The target was the DUF7674 domain-containing protein from Pseudomonadota, and the binder was a nanobody, with each chain numbered sequentially as shown.

Target sequence: METSCREFIDVLIQHSSRMRAVYHETVDYWSPDAPPATTLFAELGDKIAEDSGAEKNGINSEVFRLIEAAMTSGNDKLVTAVATGLIEAIAARISEDEQMRQRILPRLGEQSRKHLDAWLAG

Starting nanobody sequence: EVQLVESGGGLVQPGGSLRLSCAASGGLSGTKYIGWFRQAPGKEREFVAAIRLAYGNTAYADSVKGRFTISADNSKNTAYLQMNSLKPEDTAVYYCAKYDESGTKDWGQGTLVTVSS

Co-folded model of the target and the binder:
Amino acid sequence: METSCREFIDVLIQHSSRMRAVYHETVDYWSPDAPPATTLFAELGDKIAEDSGAEKNGINSEVFRLIEAAMTSGNDKLVTAVATGLIEAIAARISEDEQMRQRILPRLGEQSRKHLDAWLAG
Amino acid sequence: EVQLVESGGGLVQPGGSLRLSCAASGGLSGTKYIGWFRQAPGKEREFVAAIRLAYGNTAYADSVKGRFTISADNSKNTAYLQMNSLKPEDTAVYYCAKYDESGTKDWGQGTLVTVSS
Repeated sequence: METSCREFIDVLIQHSSRMRAVYHETVDYWSPDAPPATTLFAELGDKIAEDSGAEKNGINSEVFRLIEAAMTSGNDKLVTAVATGLIEAIAARISEDEQMRQRILPRLGEQSRKHLDAWLAG
Repeated sequence: EVQLVESGGGLVQPGGSLRLSCAASGGLSGTKYIGWFRQAPGKEREFVAAIRLAYGNTAYADSVKGRFTISADNSKNTAYLQMNSLKPEDTAVYYCAKYDESGTKDWGQGTLVTVSS
């Protein structure tokens, strides 16, 4: 996995036990092979959508801040992994669930929202 | 039980195209991912592409991005790898793998792709 993506994952899982659980689950699932980076980011995005869409259990706001920081980082490989893996996984989930969409959209930063809206428009 | 059969390999010139198929005889029920891997003689198996069946999210190795496209047809229990702009370094035995929800992996026997002038 590219170094900037690895560093992002490391910070993310330090700030969220839910993200840490998904990370380890995905690594175990793909073992002995490494999970593809885009696949790992998609699993993280899927969990973010699932938990943030549910009223009972929200994802920590720091997770959303870290995602937007990655999207504004200027690091093309990191931006691509977050956008095409993580954000598009969120977009796929909210395209099927209006209530989830309304809960998640306000939590996304500007660059994240821009990518998600562009993907949803087609 | 679940058997994966790859097909579509062969000899092709550089710049050419091939489409590989991976048919799952036991069906794709309970499958989370289908992946393609490849192994050249004397080298370690390397990841090529994967698709998450629930939402169609795809992943590709950097070496094949823009040239290869993975897809799946759940009604036919088949995944595909469209390989365009083939290069000699793409020469390998290509394997598909099926990953179920519990993490159990099933592999096909492989199909040989040779890219040579």

The structures and outcomes described here were computed, not measured; they are likely but unverified predictions from a structural model.

The first design carried the swaps Y99K/G103E, both in CDR3. In the starting nanobody, Y99 lay against the target's Y29 and W30 and its backbone hydrogen-bonded to Y29, while G103 made only slight contact with Y29. The double swap was predicted to impair binding, so the starting nanobody remained the parent. The model gave no reliable placement for either new residue. A plausible reason is that lysine has no aromatic ring to set against Y29 and W30.

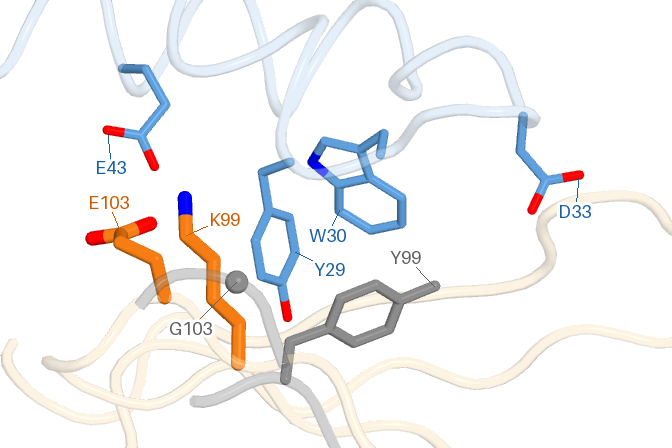
Close-up of Y99K/G103E near the target's Y29, W30, D33 and E43, with the old side chains in gray, the new ones in orange and the target's residues in blue. Only one of the repeated predictions is pictured each time, with dashes for its possible hydrogen bonds; the discussion ignores those that don't recur across predictions.

The next design paired Y99N with G103F, changing the same tyrosine beside the target's Y29 and W30 and the same glycine at the edge of Y29. Binding was again predicted to be impaired, and the parent was kept. Neither new side chain could be positioned with confidence. Asparagine is small and polar, so it probably could not replace the broad ring of Y99, but the share due to F103 is unknown.

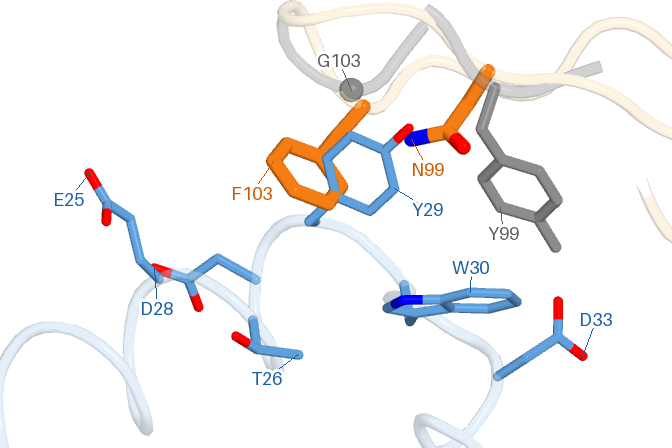
Close-up of Y99N/G103F laid onto the parent's pose, with the target's D28, Y29, W30 and D33 among the residues drawn.

G103Y/K105W placed two large aromatic residues in CDR3. G103 had just grazed the target's Y29, whereas the side chain of K105 hydrogen-bonded to the backbone of the target's W30 and S31. This design, too, was predicted to impair binding, and the parent stood. The contacts of Y103 and W105 could not be read from an uncertain model. Crowding is one possible explanation, since both replacements are bulky and glycine has no side chain at all.

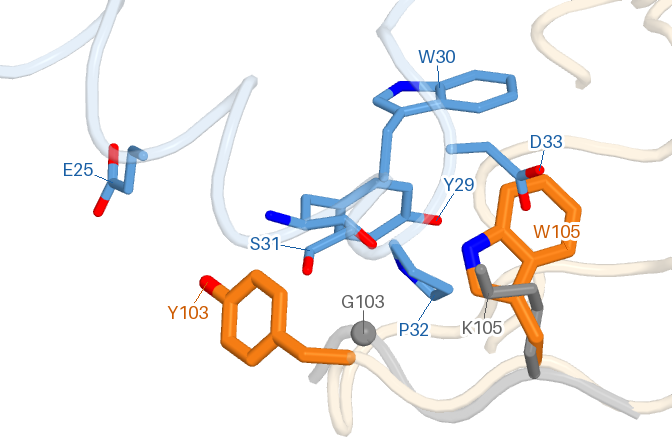
Close-up of G103Y/K105W laid onto the parent's pose, with the target's Y29, W30, S31 and D33 among the residues drawn.

Y33K/R52K moved the changes to CDR1 and CDR2. Y33 rested against the target's Y29, W30 and T39 and hydrogen-bonded to E43; R52 formed a salt bridge with D46. The prediction was impaired binding, leaving the parent unchanged. No dependable contacts were modelled for the two lysines. R52K preserves the positive charge, so the loss of the aromatic ring at position 33 may matter more, although the pair does not separate the two effects.

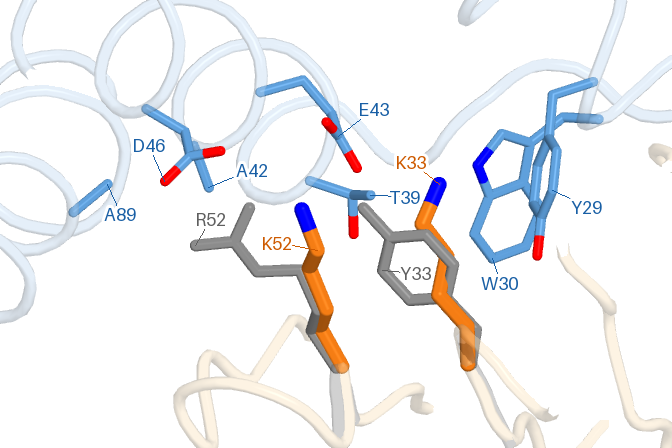
Close-up of Y33K/R52K laid onto the parent's pose, with the target's Y29, W30, T39, E43 and D46 among the residues drawn.

In the K32N/R52Y design, both swaps replaced a basic residue. K32, in CDR1, lay against the target's Y29 and made a salt bridge with E43, while R52 in CDR2 was paired with D46. Binding was predicted to be impaired, and neither swap was carried forward. The new residues had no trustworthy placement. The likely cost was electrostatic: both swaps removed a positive charge that had faced an acidic target residue.

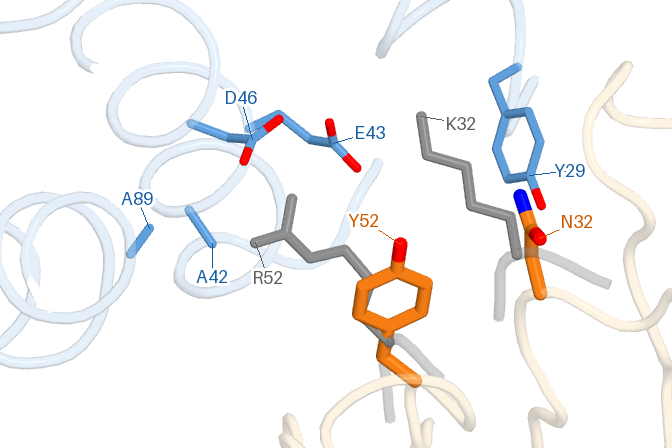
Close-up of K32N/R52Y near the target's Y29, A42, E43, D46 and A89.

D100T/K105H returned to CDR3. The backbone of D100 hydrogen-bonded to the target's Y29, and the K105 side chain reached the backbone of W30 and S31. Together the swaps were predicted to improve binding, and the design carrying T100 and H105 became the parent. T100 kept the backbone bond to Y29; H105 hydrogen-bonded to the backbone of Y29 and lay against W30. Histidine's compact aromatic ring may suit W30, but the pair does not show which swap brought the gain.

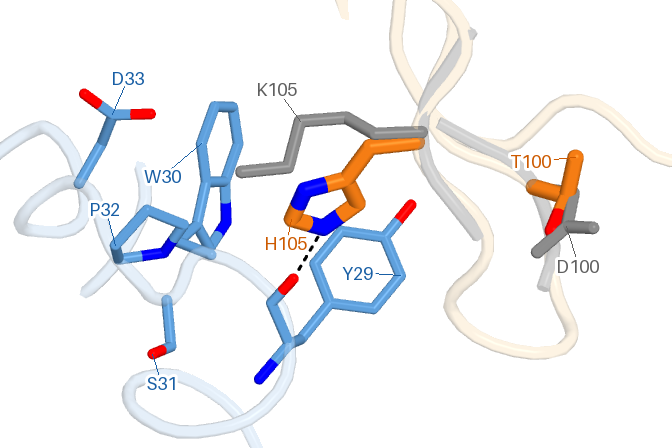
Close-up of D100T/K105H near the target's Y29, W30, S31, P32 and D33.

K32W/Y99E was built on that new parent. It replaced the lysine that contacted the target's Y29 and E43, along with the tyrosine that lay against Y29 and W30. The model predicted that binding would be greatly impaired, and the parent was retained. It offered no reliable contacts for W32 or E99. One swap removed a positive charge and the other added a negative one, an unfavorable shift close to the acidic E43.

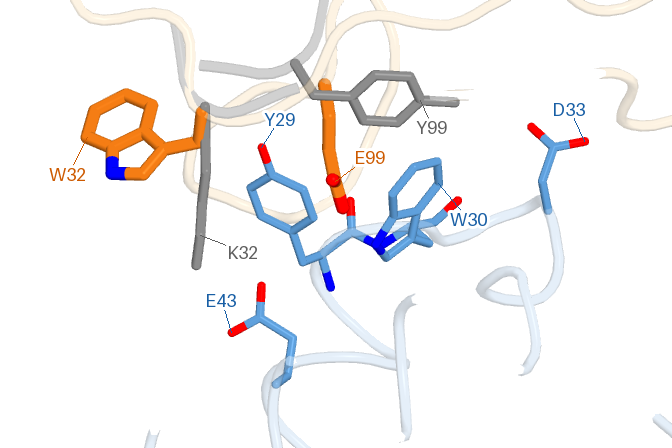
Close-up of K32W/Y99E laid onto the parent's pose, near the target's Y29, W30, D33 and E43.

K32T/Y55K changed CDR1 and CDR2 together. K32 still held its contacts with the target's Y29 and E43, while Y55 rested against A92 and R93 and hydrogen-bonded to R93. A large impairment of binding was predicted, so both original residues stayed. The new side chains could not be placed confidently. K55 would bring a positive charge towards the target's R93, a likely source of repulsion, though the change at K32 may have contributed.

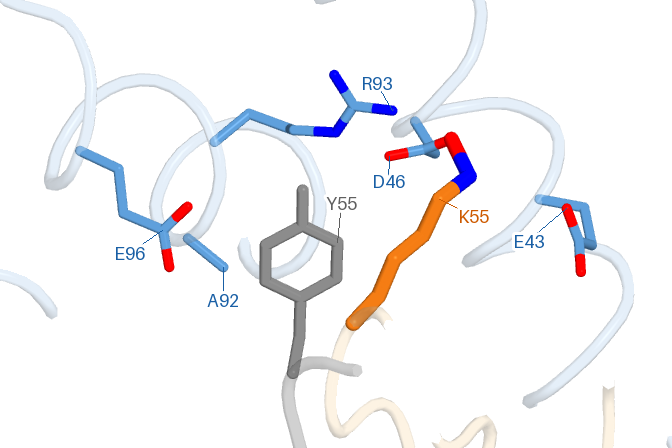
Close-up of the Y55K swap near the target's E43, D46, A92, R93 and E96.

Y99N was then tried alone. Y99 was still lying against the target's Y29 and W30, with its backbone hydrogen-bonded to Y29. This single swap was predicted to impair binding greatly, and Y99 was kept. Although N99 had no reliable placement, the result shows that asparagine here was enough to cause predicted harm without any change at G103. The loss of a large aromatic surface is the simplest inference.

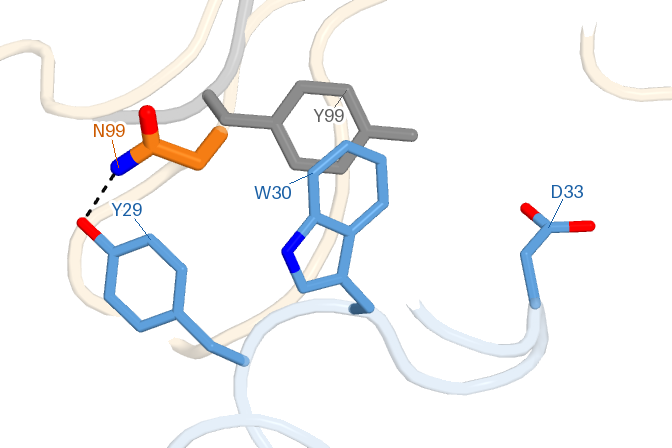
Close-up of Y99N near the target's Y29, W30 and D33.

The A50S/T100A design joined a CDR2 swap to one in CDR3. A50 made slight contact with the target's W30, and the backbone of T100 hydrogen-bonded to Y29. Binding was predicted to be impaired, and the parent did not change. S50 lay against W30 and hydrogen-bonded to T39, and R52 gained a salt bridge with E43, but A100 kept only marginal contact with Y29. The mixture of gained and lost contacts does not explain the result.

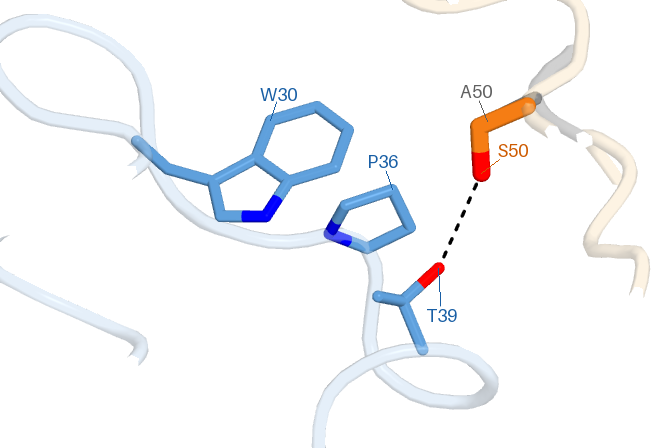
Close-up of the A50S swap near the target's W30, P36 and T39.

Y99F/E101K altered two neighboring parts of CDR3. Y99 had its familiar contacts with the target's Y29 and W30, while E101 had no steady contact. The pair was predicted to improve binding greatly, so F99 and K101 were carried forward. F99 lay against W30, and the backbone of K101 hydrogen-bonded to Y29. A50 also settled against W30, and R52 engaged E43, while H105 lost its bond to the backbone of Y29. An apolar ring probably suits W30, but the contribution of K101 was not isolated.

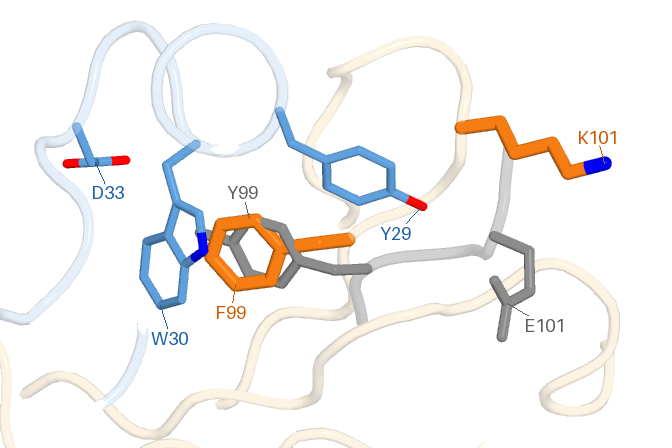
Close-up of Y99F/E101K near the target's Y29, W30 and D33.

H105Y was a single swap in the new parent, where the H105 side chain lay against the target's W30 and hydrogen-bonded to its backbone. Tyrosine was predicted to impair binding, and histidine stayed. Y105 preserved both interactions and added a hydrogen bond to D33, so the contacts alone do not account for the decline. The larger tyrosine ring may fit less comfortably here.

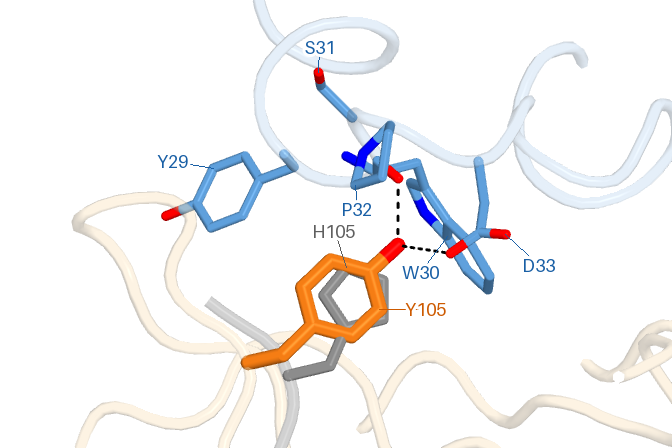
Close-up of H105Y near the target's Y29, W30, S31, P32 and D33.

F99H tested the CDR3 residue that lay against the target's W30. On its own, this swap was predicted to impair binding greatly, and F99 remained. H99 touched both Y29 and W30, and its backbone hydrogen-bonded to Y29. The backbone of K32 also bonded to Y29, while Y33 rested against E43. More contacts therefore did not mean a better prediction; histidine's greater polarity may make it a poorer match than phenylalanine.

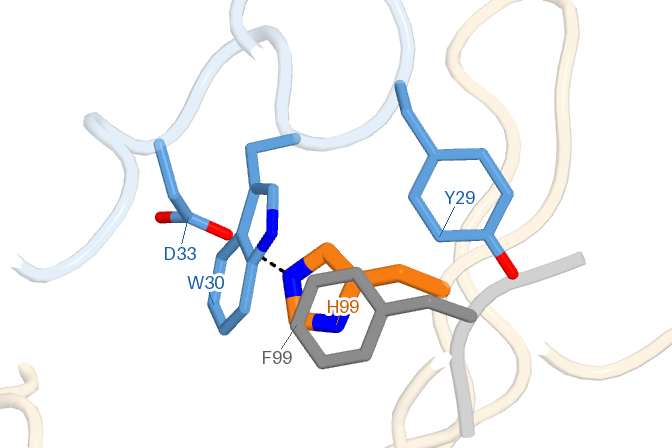
Close-up of F99H near the target's Y29, W30 and D33.

K101F/H105K again changed two CDR3 positions. The backbone of K101 hydrogen-bonded to the target's Y29, and H105 engaged W30 through its ring and a bond to the backbone. Binding was predicted to be greatly impaired, so K101 and H105 were retained. F101 only skimmed Y29, although the backbone of F99 now bonded to that residue. K105 contacted W30, bonded to the backbone of W30 and S31, and formed a salt bridge with D33. Contacts from A50 to W30 and from R52 to E43 were reduced. These changes do not clearly explain so large a loss.

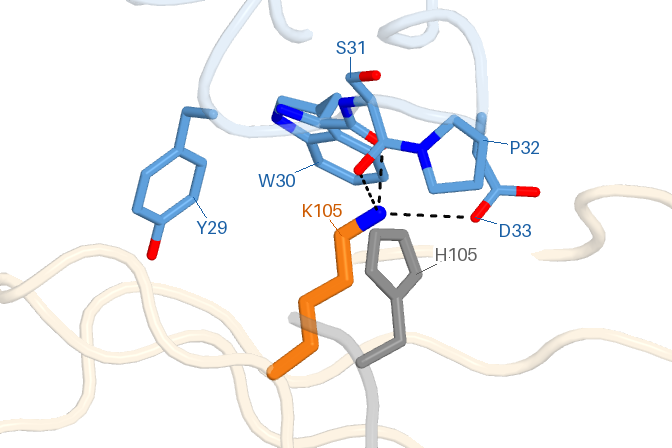
Close-up of the H105K swap near the target's Y29, W30, S31, P32 and D33.

F99H/T100D combined a swap already tested alone with a change next to it. F99 lay against the target's W30, while T100 had only light contact with Y29. The pair was predicted to impair binding greatly, and the parent kept both residues. H99 touched Y29 and W30, D100 stayed at the margin of Y29, and Y33 came to rest against E43. The polarity of H99 could again be responsible; any added effect of D100 cannot be separated.

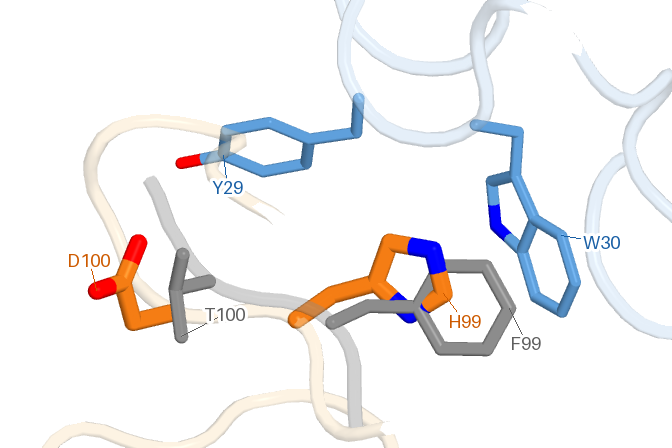
Close-up of F99H/T100D near the target's Y29 and W30.

Y55G removed a CDR2 side chain that lay against the target's A92 and R93 and hydrogen-bonded to R93. The swap was predicted to impair binding, and Y55 was kept. G55 had no lasting contact with the target. Here the inference is direct: glycine has no side chain with which to replace the lost packing and hydrogen bond.

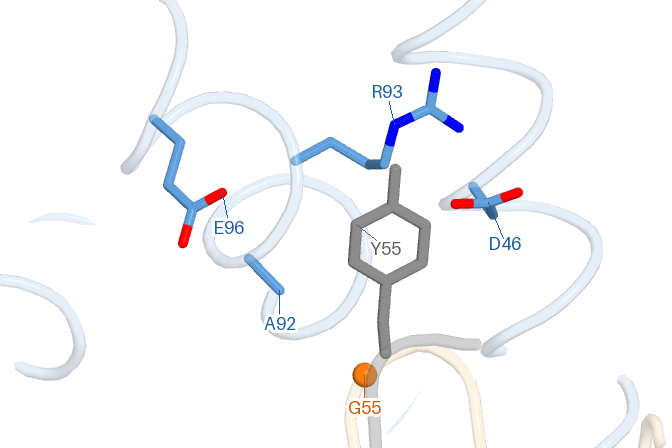
Close-up of Y55G near the target's D46, A92, R93 and E96.

N57Y changed another CDR2 position, where asparagine lay against the target's A42. This single swap was predicted to improve binding, and Y57 entered the parent. The new side chain reached A42, D46 and A89 and hydrogen-bonded to D46, while R52 lost some of its packing against E43 and D46. Tyrosine's larger surface, together with its polar hydroxyl, probably accounts for the gain.

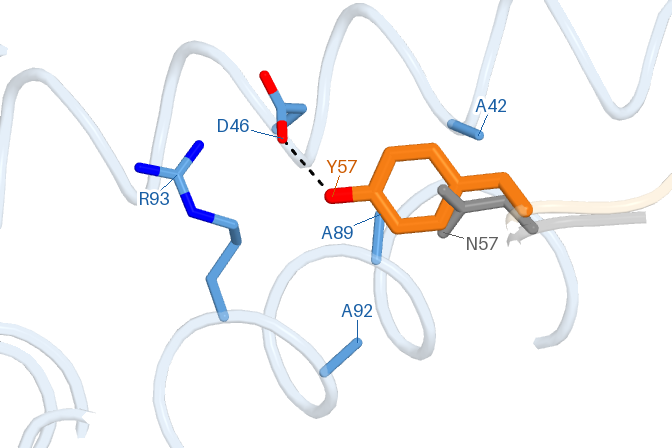
Close-up of N57Y near the target's A42, D46, A89, A92 and R93.

R52K/Y55D was tried beside the new Y57. R52 formed salt bridges with the target's E43 and D46, and Y55 contacted R93 through packing and a hydrogen bond. The model predicted a large impairment of binding, so neither swap was adopted. K52 retained both salt bridges and lay against E43, but D55 placed a negative charge close to the like-charged D46. Y57 lost its contacts with D46, while H105 gained contacts with S31. Repulsion at D55 is a reasonable explanation, though not an isolated one.

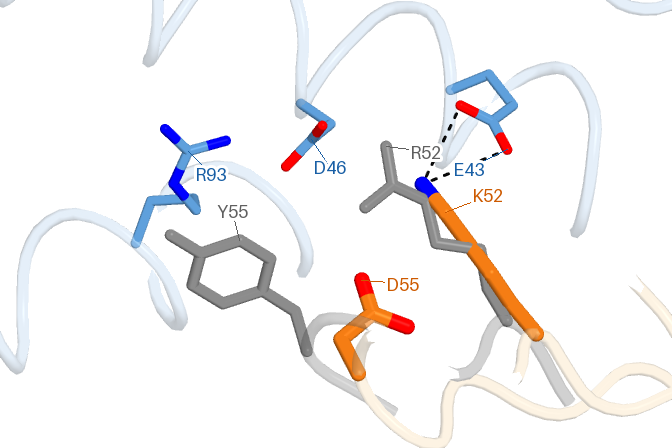
Close-up of R52K/Y55D near the target's E43, D46 and R93.

F99R put a long, charged side chain where phenylalanine had rested against the target's W30. Binding was predicted to be greatly impaired, and F99 stayed in the parent. R99 hydrogen-bonded to the backbone of Y29 and S31 and lay against Y29, while R52 packed against E43. Those new polar contacts did not rescue the prediction, probably because arginine could not supply the apolar ring.

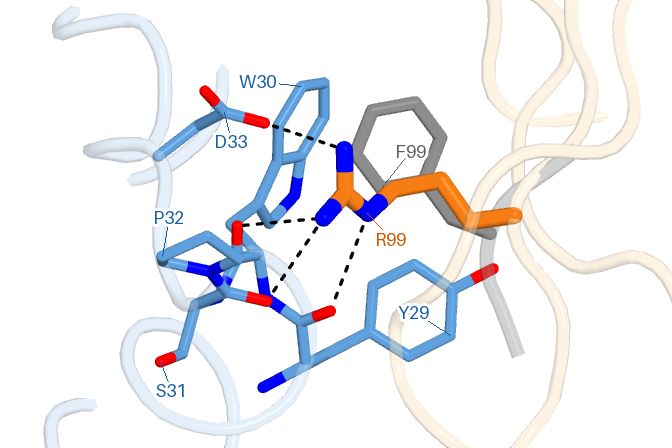
Close-up of F99R near the target's Y29, W30, S31, P32 and D33.

The best design overall was therefore the parent carrying N57Y/Y99F/D100T/E101K/K105H, which was predicted to bind far better than the starting nanobody.

Final nanobody sequence: EVQLVESGGGLVQPGGSLRLSCAASGGLSGTKYIGWFRQAPGKEREFVAAIRLAYGYTAYADSVKGRFTISADNSKNTAYLQMNSLKPEDTAVYYCAKFTKSGTHDWGQGTLVTVSS

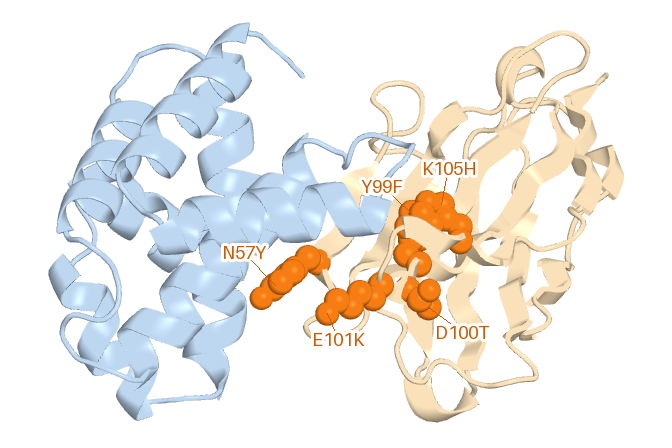
The whole final complex, with the target in pale blue, the binder in pale orange and the side chains that differ from the start shown as orange spheres.

For this target, the predictions favor an aromatic CDR3 centered on W30. Position 99 is the clearest case: it calls for an apolar aromatic residue. Phenylalanine arrived with E101K, so its own benefit is unproven, but asparagine replacing tyrosine, and histidine or arginine replacing phenylalanine, were each predicted to do great harm alone. At position 105, histidine is favored over tyrosine, while lysine and tryptophan fared poorly only in combination with other swaps. T100 and K101 belong to the best design, but their separate value is uncertain. G103 is best left alone, with the caution that every replacement there came with a second swap.

In CDR2, tyrosine is favored at both 55 and 57. Y55 serves the target's R93, and removing its side chain was predicted to weaken binding; Y57 covers A42 and A89 and reaches D46. Basic residues at 32 and 52 suit the acidic E43 and D46, and arginine is the safer choice at 52, although no swap at either position was tested alone. Y33 also appears worth keeping, on similarly limited evidence.

What the predictions advise against is a polar or charged side chain at 99, the loss of the tyrosine at 55, and, more tentatively, new negative charge near E43 or D46. They also warn against counting contacts: several designs gained hydrogen bonds or salt bridges and were still predicted to bind less well.